The target is a proteobacterial protein annotated as endoribonuclease L-PSP, and the binder is a nanobody.

Target sequence: MFISGQVAMKENGEIEAGGIEAQTRKTMENLIAALALADCTLDDVAKVGVWLDDPRDFWTFNRVYASYFPNGGPARSTVRSQIMVDAKVEIDAVVYKPLG

Starting nanobody: QVQLQESGGGLVQAGGSLKLSCTASGLTFYDNNSGWFRQIARKKREFVASIKGGSGRTNYLDSVKGRFIISRDDAKNTLYLQMNSLKPEDTAVYYCAALDRYTRPGRLFLQLYWGQGTQVTVSS

Numbering runs sequentially along each chain, without an antibody scheme. The site spans the target's first strand (Met1 to Ile3), nearby loops, and a helix from Lys26 to Ala38. At the start, the nanobody's CDR3 pairs with the strand, while framework and CDR residues cover the helix. Every structure and binding outcome here is predicted, and none is measured.

## Design 1

N59M/F109H/L110F leaves predicted binding about the same, so the starting nanobody remains the parent. In CDR2, Met59 replaces a hydrogen bond to target Asp39 with packing. In CDR3, His109 still rests on target Phe2. Phe110 loses target Ile3 but keeps Met1 and the backbone hydrogen bonds to Phe2 and Ser4.

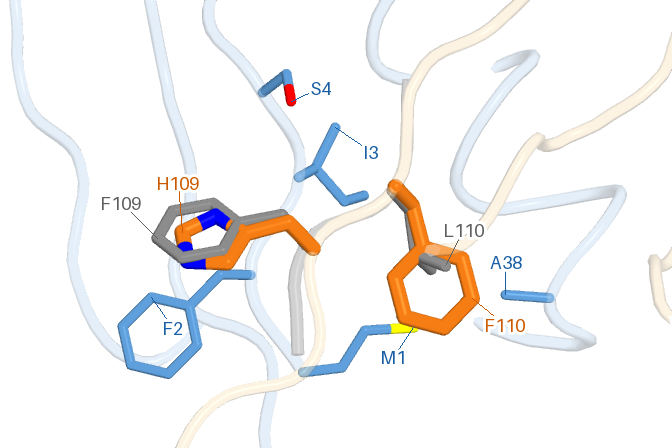
L110F and F109H near target Met1 to Ser4, with old side chains gray, new ones orange and target residues blue. The close-ups each come from a single predicted structure, whose polar contacts are dashed; the text goes by what most predictions agree on, which may be fewer bonds.

## Design 2

S55D/L108E/L110V is a better predicted binder and becomes the parent. Val110 keeps leucine's packing on target Met1 and Ile3, along with its backbone bonds. Valine favors extended strands, so it may steady this pairing. Glu108 retains the backbone bond to target Phe2, and Asp55 in CDR2 makes no lasting contact. Binder Arg57 loses its salt bridge to target Asp39. No new contact explains the gain.

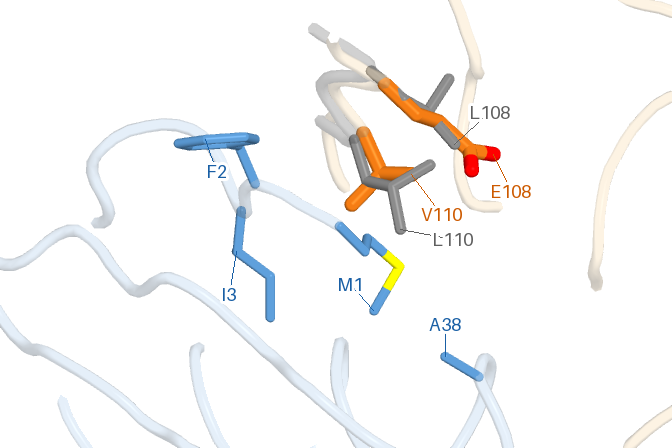
L110V and L108E beside target Met1, Phe2 and Ile3.

## Design 3

With N33I/A98Y/V110S, predicted binding is weaker. Ser110 hydrogen-bonds to target Ser4 but gives up the packing on Met1 and Ile3 and the pairing with Phe2. A small polar side chain probably covers this greasy patch poorly. In CDR1, Ile33 trades a hydrogen bond to the backbone of target Leu37 for packing on Leu37 and Ala38. Tyr98, like alanine, only grazes that leucine.

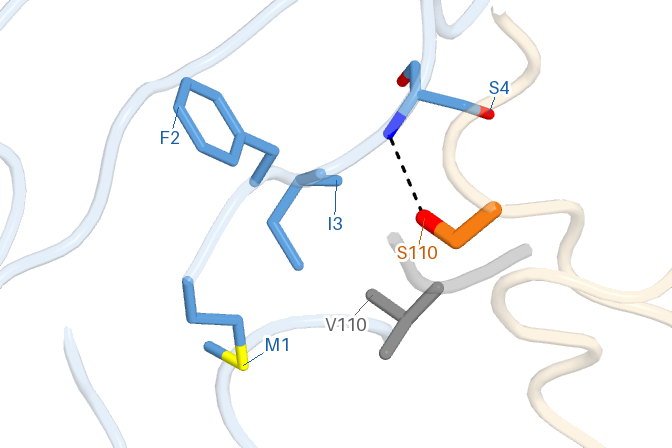
V110S beside target Met1 to Ser4.

## Design 4

S34M/L99W/F109Y is computed to be strongly unfavorable, and the nanobody docks differently. In CDR3, Leu99 fits against target Ala34, Leu37 and Ala38, whereas Trp99 sits on Ala33 and Leu37. Its large ring may be too bulky for the original spot. Tyr109 leaves target Phe2 for Gly5, Gln6, Val7 and Met9, and Met34 has no steady contact.

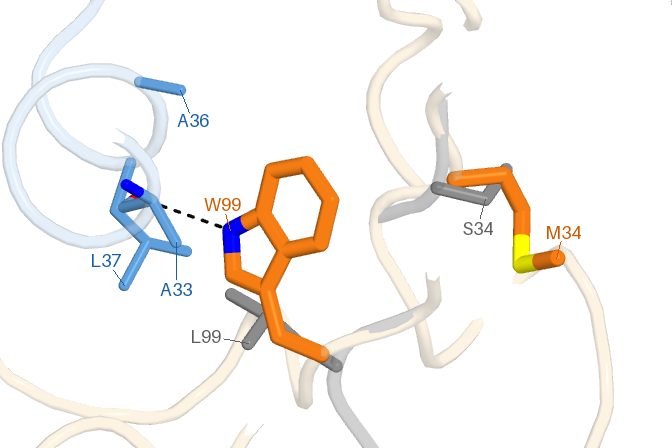
L99W and S34M near target Ala33, Ala36 and Leu37, with the old binder laid onto the new pose.

## Design 5

S34A/E108R/V110G gives a poorer predicted binder with a shifted pose. Gly110 has no side chain to cover target Met1 and Ile3, and its backbone pairing disappears too. Arg108 abandons the bond to target Phe2 and lies against Trp51, while Ala34 stays at the fringe. Framework Arg45 also loses its hydrogen bonds to target Glu29 and Asn30, suggesting that the disturbance spreads beyond CDR3.

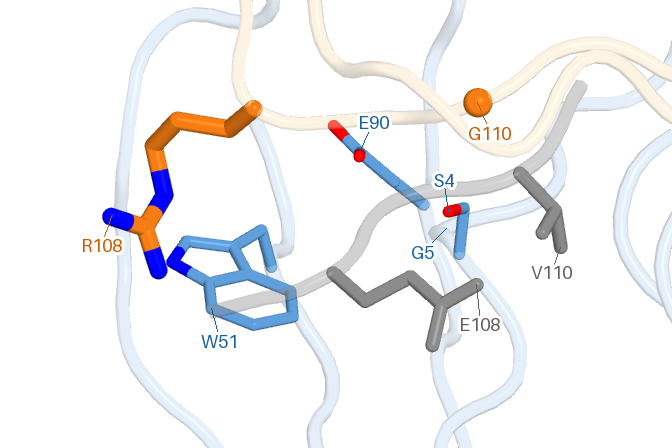
V110G and E108R near target Ser4, Gly5, Trp51 and Glu90, with the old binder laid onto the new pose.

## Design 6

Predicted binding weakens with R107P/E108R/V110A. Binder positions 107 and 108 both let go of target Phe2. Ala110 moves from target Met1 and Ile3 to Ser4 and Gln6. A methyl group may be too little to hold the strand in register, though the neighboring changes could contribute.

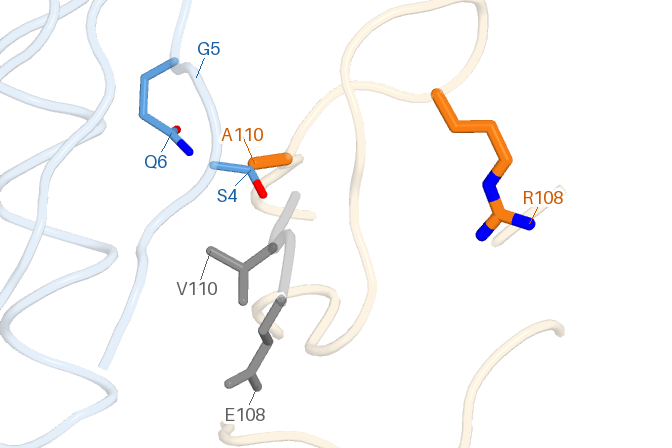
V110A and E108R near target Ser4, Gly5 and Gln6, with the old binder laid onto the new pose.

## Design 7

G35V/R57N/R107H is a far poorer predicted binder, with no reliable docking to inspect. In the parent, Gly35 lies just by target Leu37, Arg57 has no steady contact, and Arg107 rests on target Phe2. Valine might crowd the space that glycine leaves open, but the cause is unresolved.

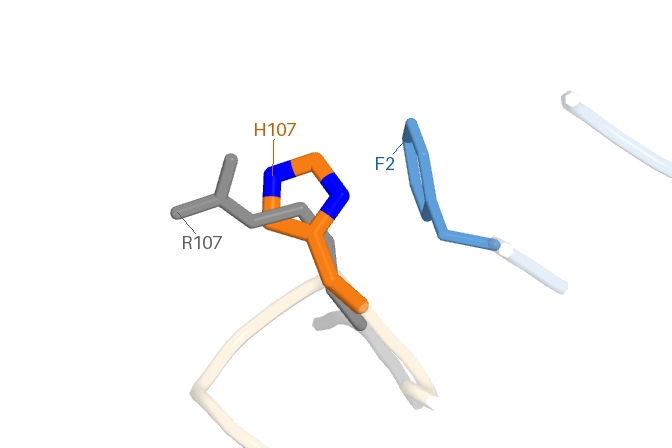
R107H and target Phe2.

## Design 8

N33M/A97M/E108I is computed to be highly unfavorable, and its placement is uncertain. Methionine cannot reproduce the side-chain hydrogen bond from binder Asn33 to the backbone of target Leu37. At binder position 97, it adds bulk near that same leucine. Whether Ile108 keeps the bond to target Phe2 is unknown.

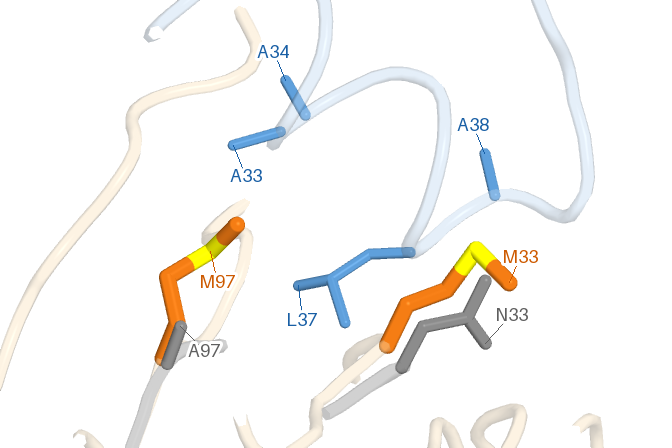
N33M and A97M near target Ala33, Ala34, Leu37 and Ala38.

## Design 9

For L99E/R107M/V110I, predicted binding is weaker. Glu99 keeps target Leu37 but loses Ala34 and Ala38, and a carboxylate against this nonpolar face is a plausible cost. Met107 still contacts target Phe2. Ile110 preserves the backbone pairing and target Met1 but loses Ile3.

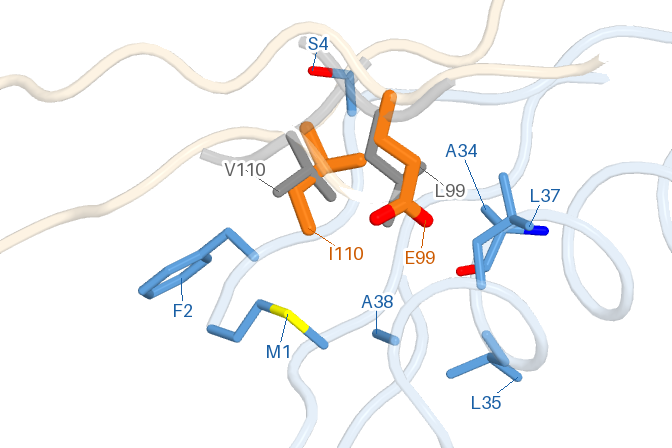
V110I and L99E near target Met1, Phe2, Ser4, Ala34, Leu37 and Ala38.

## Design 10

G35S/L99W/L112E makes predicted binding much weaker, and no convincing pose emerges. The parent's Leu99 and Leu112 both cover target Ala34. Adding bulk at one and charge at the other probably spoils that fit, although Ser35, replacing a glycine near target Leu37, may share the blame.

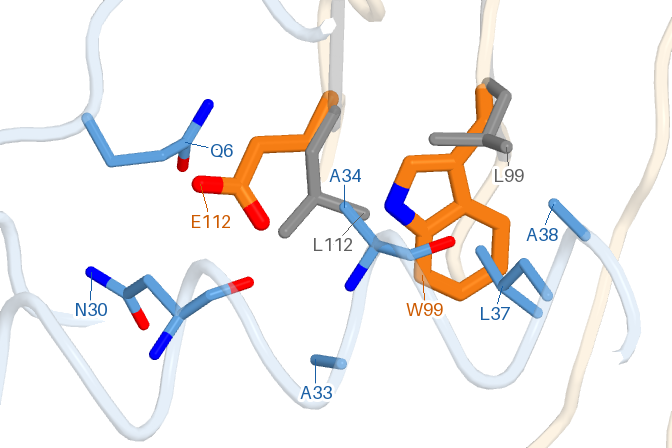
L112E and L99W near target Asn30, Ala34 and Leu37, with the variant laid onto the earlier design's pose.

## Design 11

S34A/E108P/F109G is computed to be roughly neutral, and design 2 stays the parent. Pro108, which has no backbone NH, loses the bond to target Phe2. Gly109 only brushes that ring, and binder Arg107 leaves it as well. Ala34 remains peripheral, while binder Ser50 gains contact with target Leu37. The hold of positions 107 to 109 on target Phe2 thus seems dispensable.

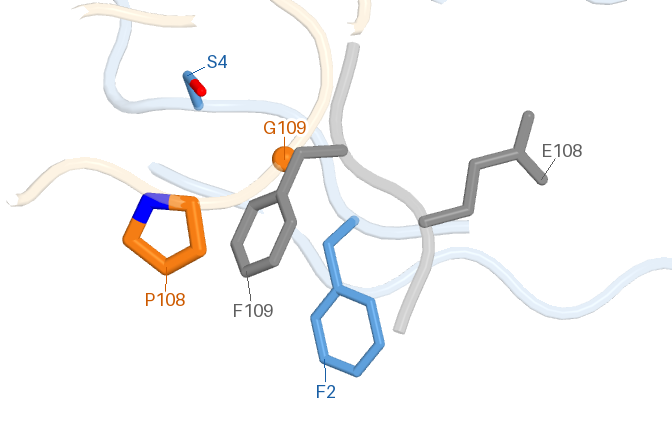
F109G and E108P beside target Phe2 and Ser4.

## Design 12

N59H/Q111S/L112N is a much poorer predicted binder despite new hydrogen bonds, from Ser111 to target Ser4 and from Asn112 to target Gln6. Asn112 still touches target Ala34, but with a polar amide in place of leucine's hydrocarbon. His59 loses the bond to target Asp39, and binder Val110 loses one to target Ser4. The new bonds apparently fail to repay these costs.

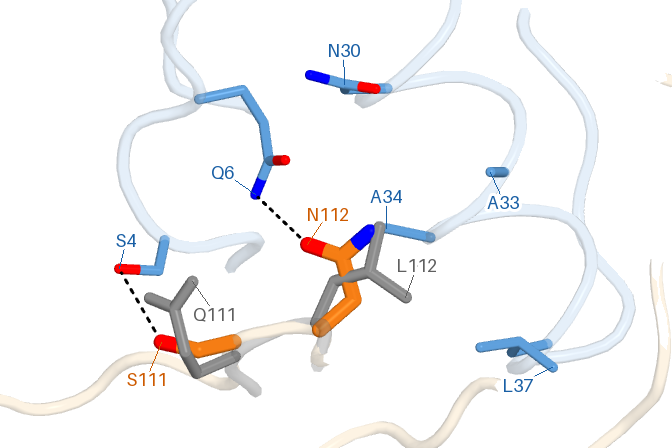
L112N and Q111S near target Ser4, Gln6, Asn30 and Ala34.

## Design 13

R107S/F109V/Q111D is computed to be favorable and is carried forward as the parent. Ser107 and Val109 only skim target Phe2, and Asp111 lightly touches target Ser4. Elsewhere, binder Leu112 gains target Asn30 and binder Ser50 gains target Leu37, although the contacts of binder Lys52 with Asp39 and Leu99 with Ala38 are lost. Smaller side chains may let the loop settle better, but no single change can be credited.

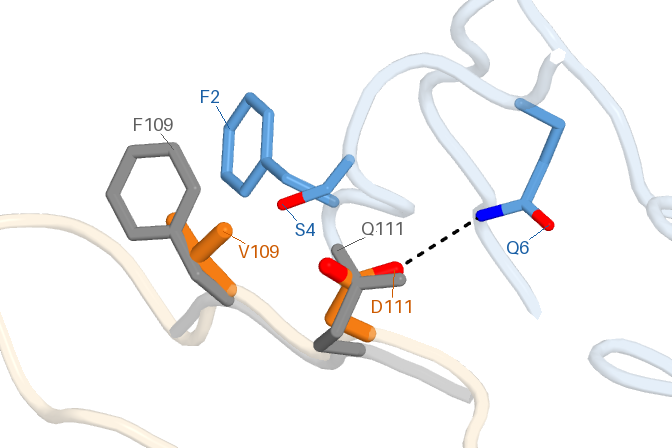
F109V and Q111D beside target Phe2, Ser4 and Gln6.

## Design 14

Y102M/S107E/L112T yields weaker predicted binding. Leu112 lies against target Asn30 and Ala34, whereas the shorter, more polar Thr112 scarcely reaches Ala34 and Leu37. Met102 and Glu107 give up only faint contacts with target Ser4 and Phe2, so the lost helix packing is the likeliest cause.

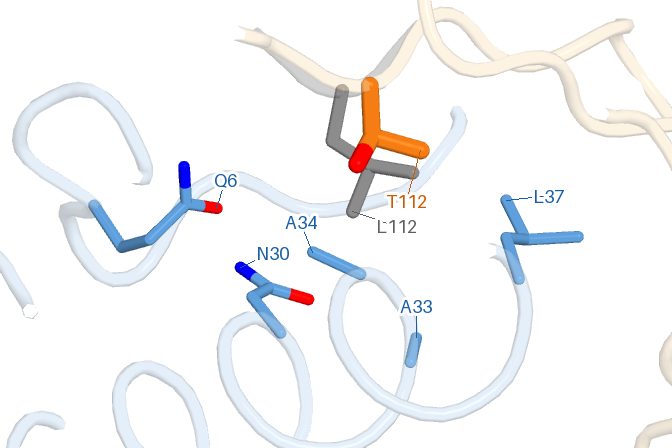
L112T near target Asn30, Ala33, Ala34 and Leu37.

## Design 15

Predicted binding is stronger with D100P/Y102V/P105E, which becomes the parent. None of the three new CDR3 residues holds a steady target contact. Binder Val109 now packs against target Ser4, while Glu108 loses its backbone bond to target Phe2. The contacts do not explain the gain, which may come from the loop's shape.

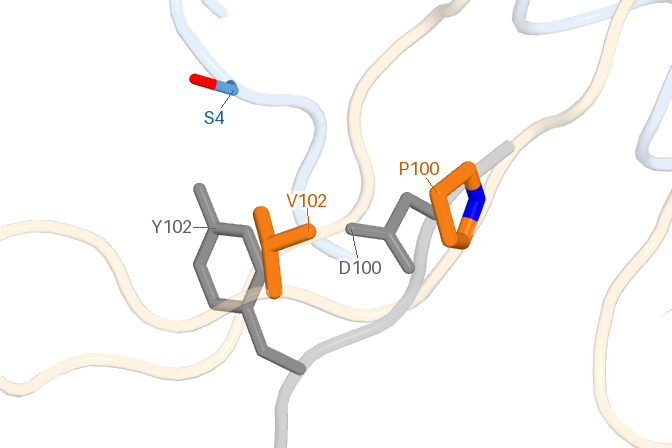
Y102V and D100P near target Ser4.

## Design 16

R104L/E108R/V110A is computed to be strongly unfavorable. Ala110 loses target Met1 and Ile3, and its backbone pairs with Gly5 instead of Phe2 and Ser4. Binder Val109 slides along to target Val7, and binder Leu112 leaves target Asn30. Arg108 has only glancing contacts, and Leu104 no steady ones. This resembles the slippage in design 6, which shares E108R/V110A.

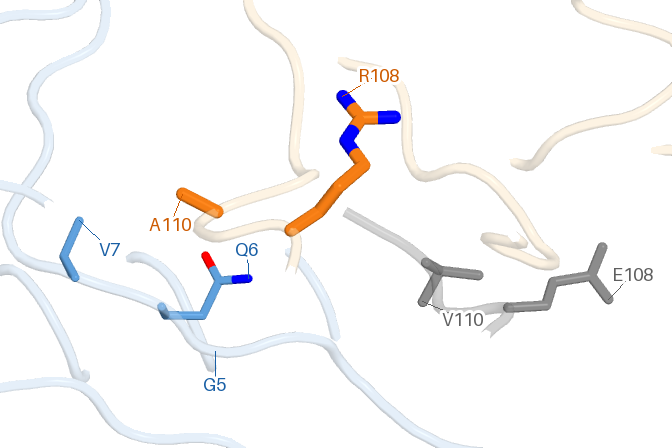
V110A and E108R near target Gly5, Gln6 and Val7, with the old binder laid onto the new pose.

## What the target wants

The best design is design 15, a far better predicted binder than the start, with a confidently modelled interface. It combines S55D/L108E/L110V, R107S/F109V/Q111D and D100P/Y102V/P105E.

Final nanobody: QVQLQESGGGLVQAGGSLKLSCTASGLTFYDNNSGWFRQIARKKREFVASIKGGDGRTNYLDSVKGRFIISRDDAKNTLYLQMNSLKPEDTAVYYCAALPRVTREGSEVVDLYWGQGTQVTVSS

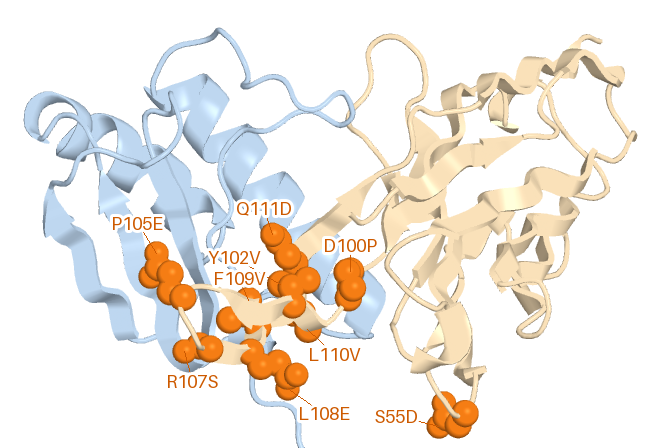
The whole final complex, with the target pale blue, the binder pale orange and side chains that differ from the start as orange spheres.

The predictions favor two nonpolar anchors, though every design changes several residues and the individual roles are inferred. At the strand, binder position 110 pairs its backbone with target Phe2 and Ser4 and needs enough hydrocarbon to cover Met1 and Ile3, as valine provides. At the helix, binder Leu99 and Leu112 cover target Ala34, with Leu37 and Asn30 on either side. Framework Phe37 and Trp114, never varied, add packing on target Ala33.

Polar contacts border these anchors: binder Asn33 to the backbone of target Leu37, binder Asn59 to target Asp39, and binder Arg45 to target Glu11, Glu29 and Asn30. Binder positions 107 and 109 can be small, and Asp111 ends up hydrogen-bonded to target Gln6.

The predictions disfavor glycine, alanine or serine at binder position 110, tryptophan or glutamate at 99, and polar replacements at 112. Arg108 is also suspect, but it appears only alongside a shrunken position 110. Replacing Gly35 or enlarging Ala97 near target Leu37 deserves caution, since those designs lose a dependable pose.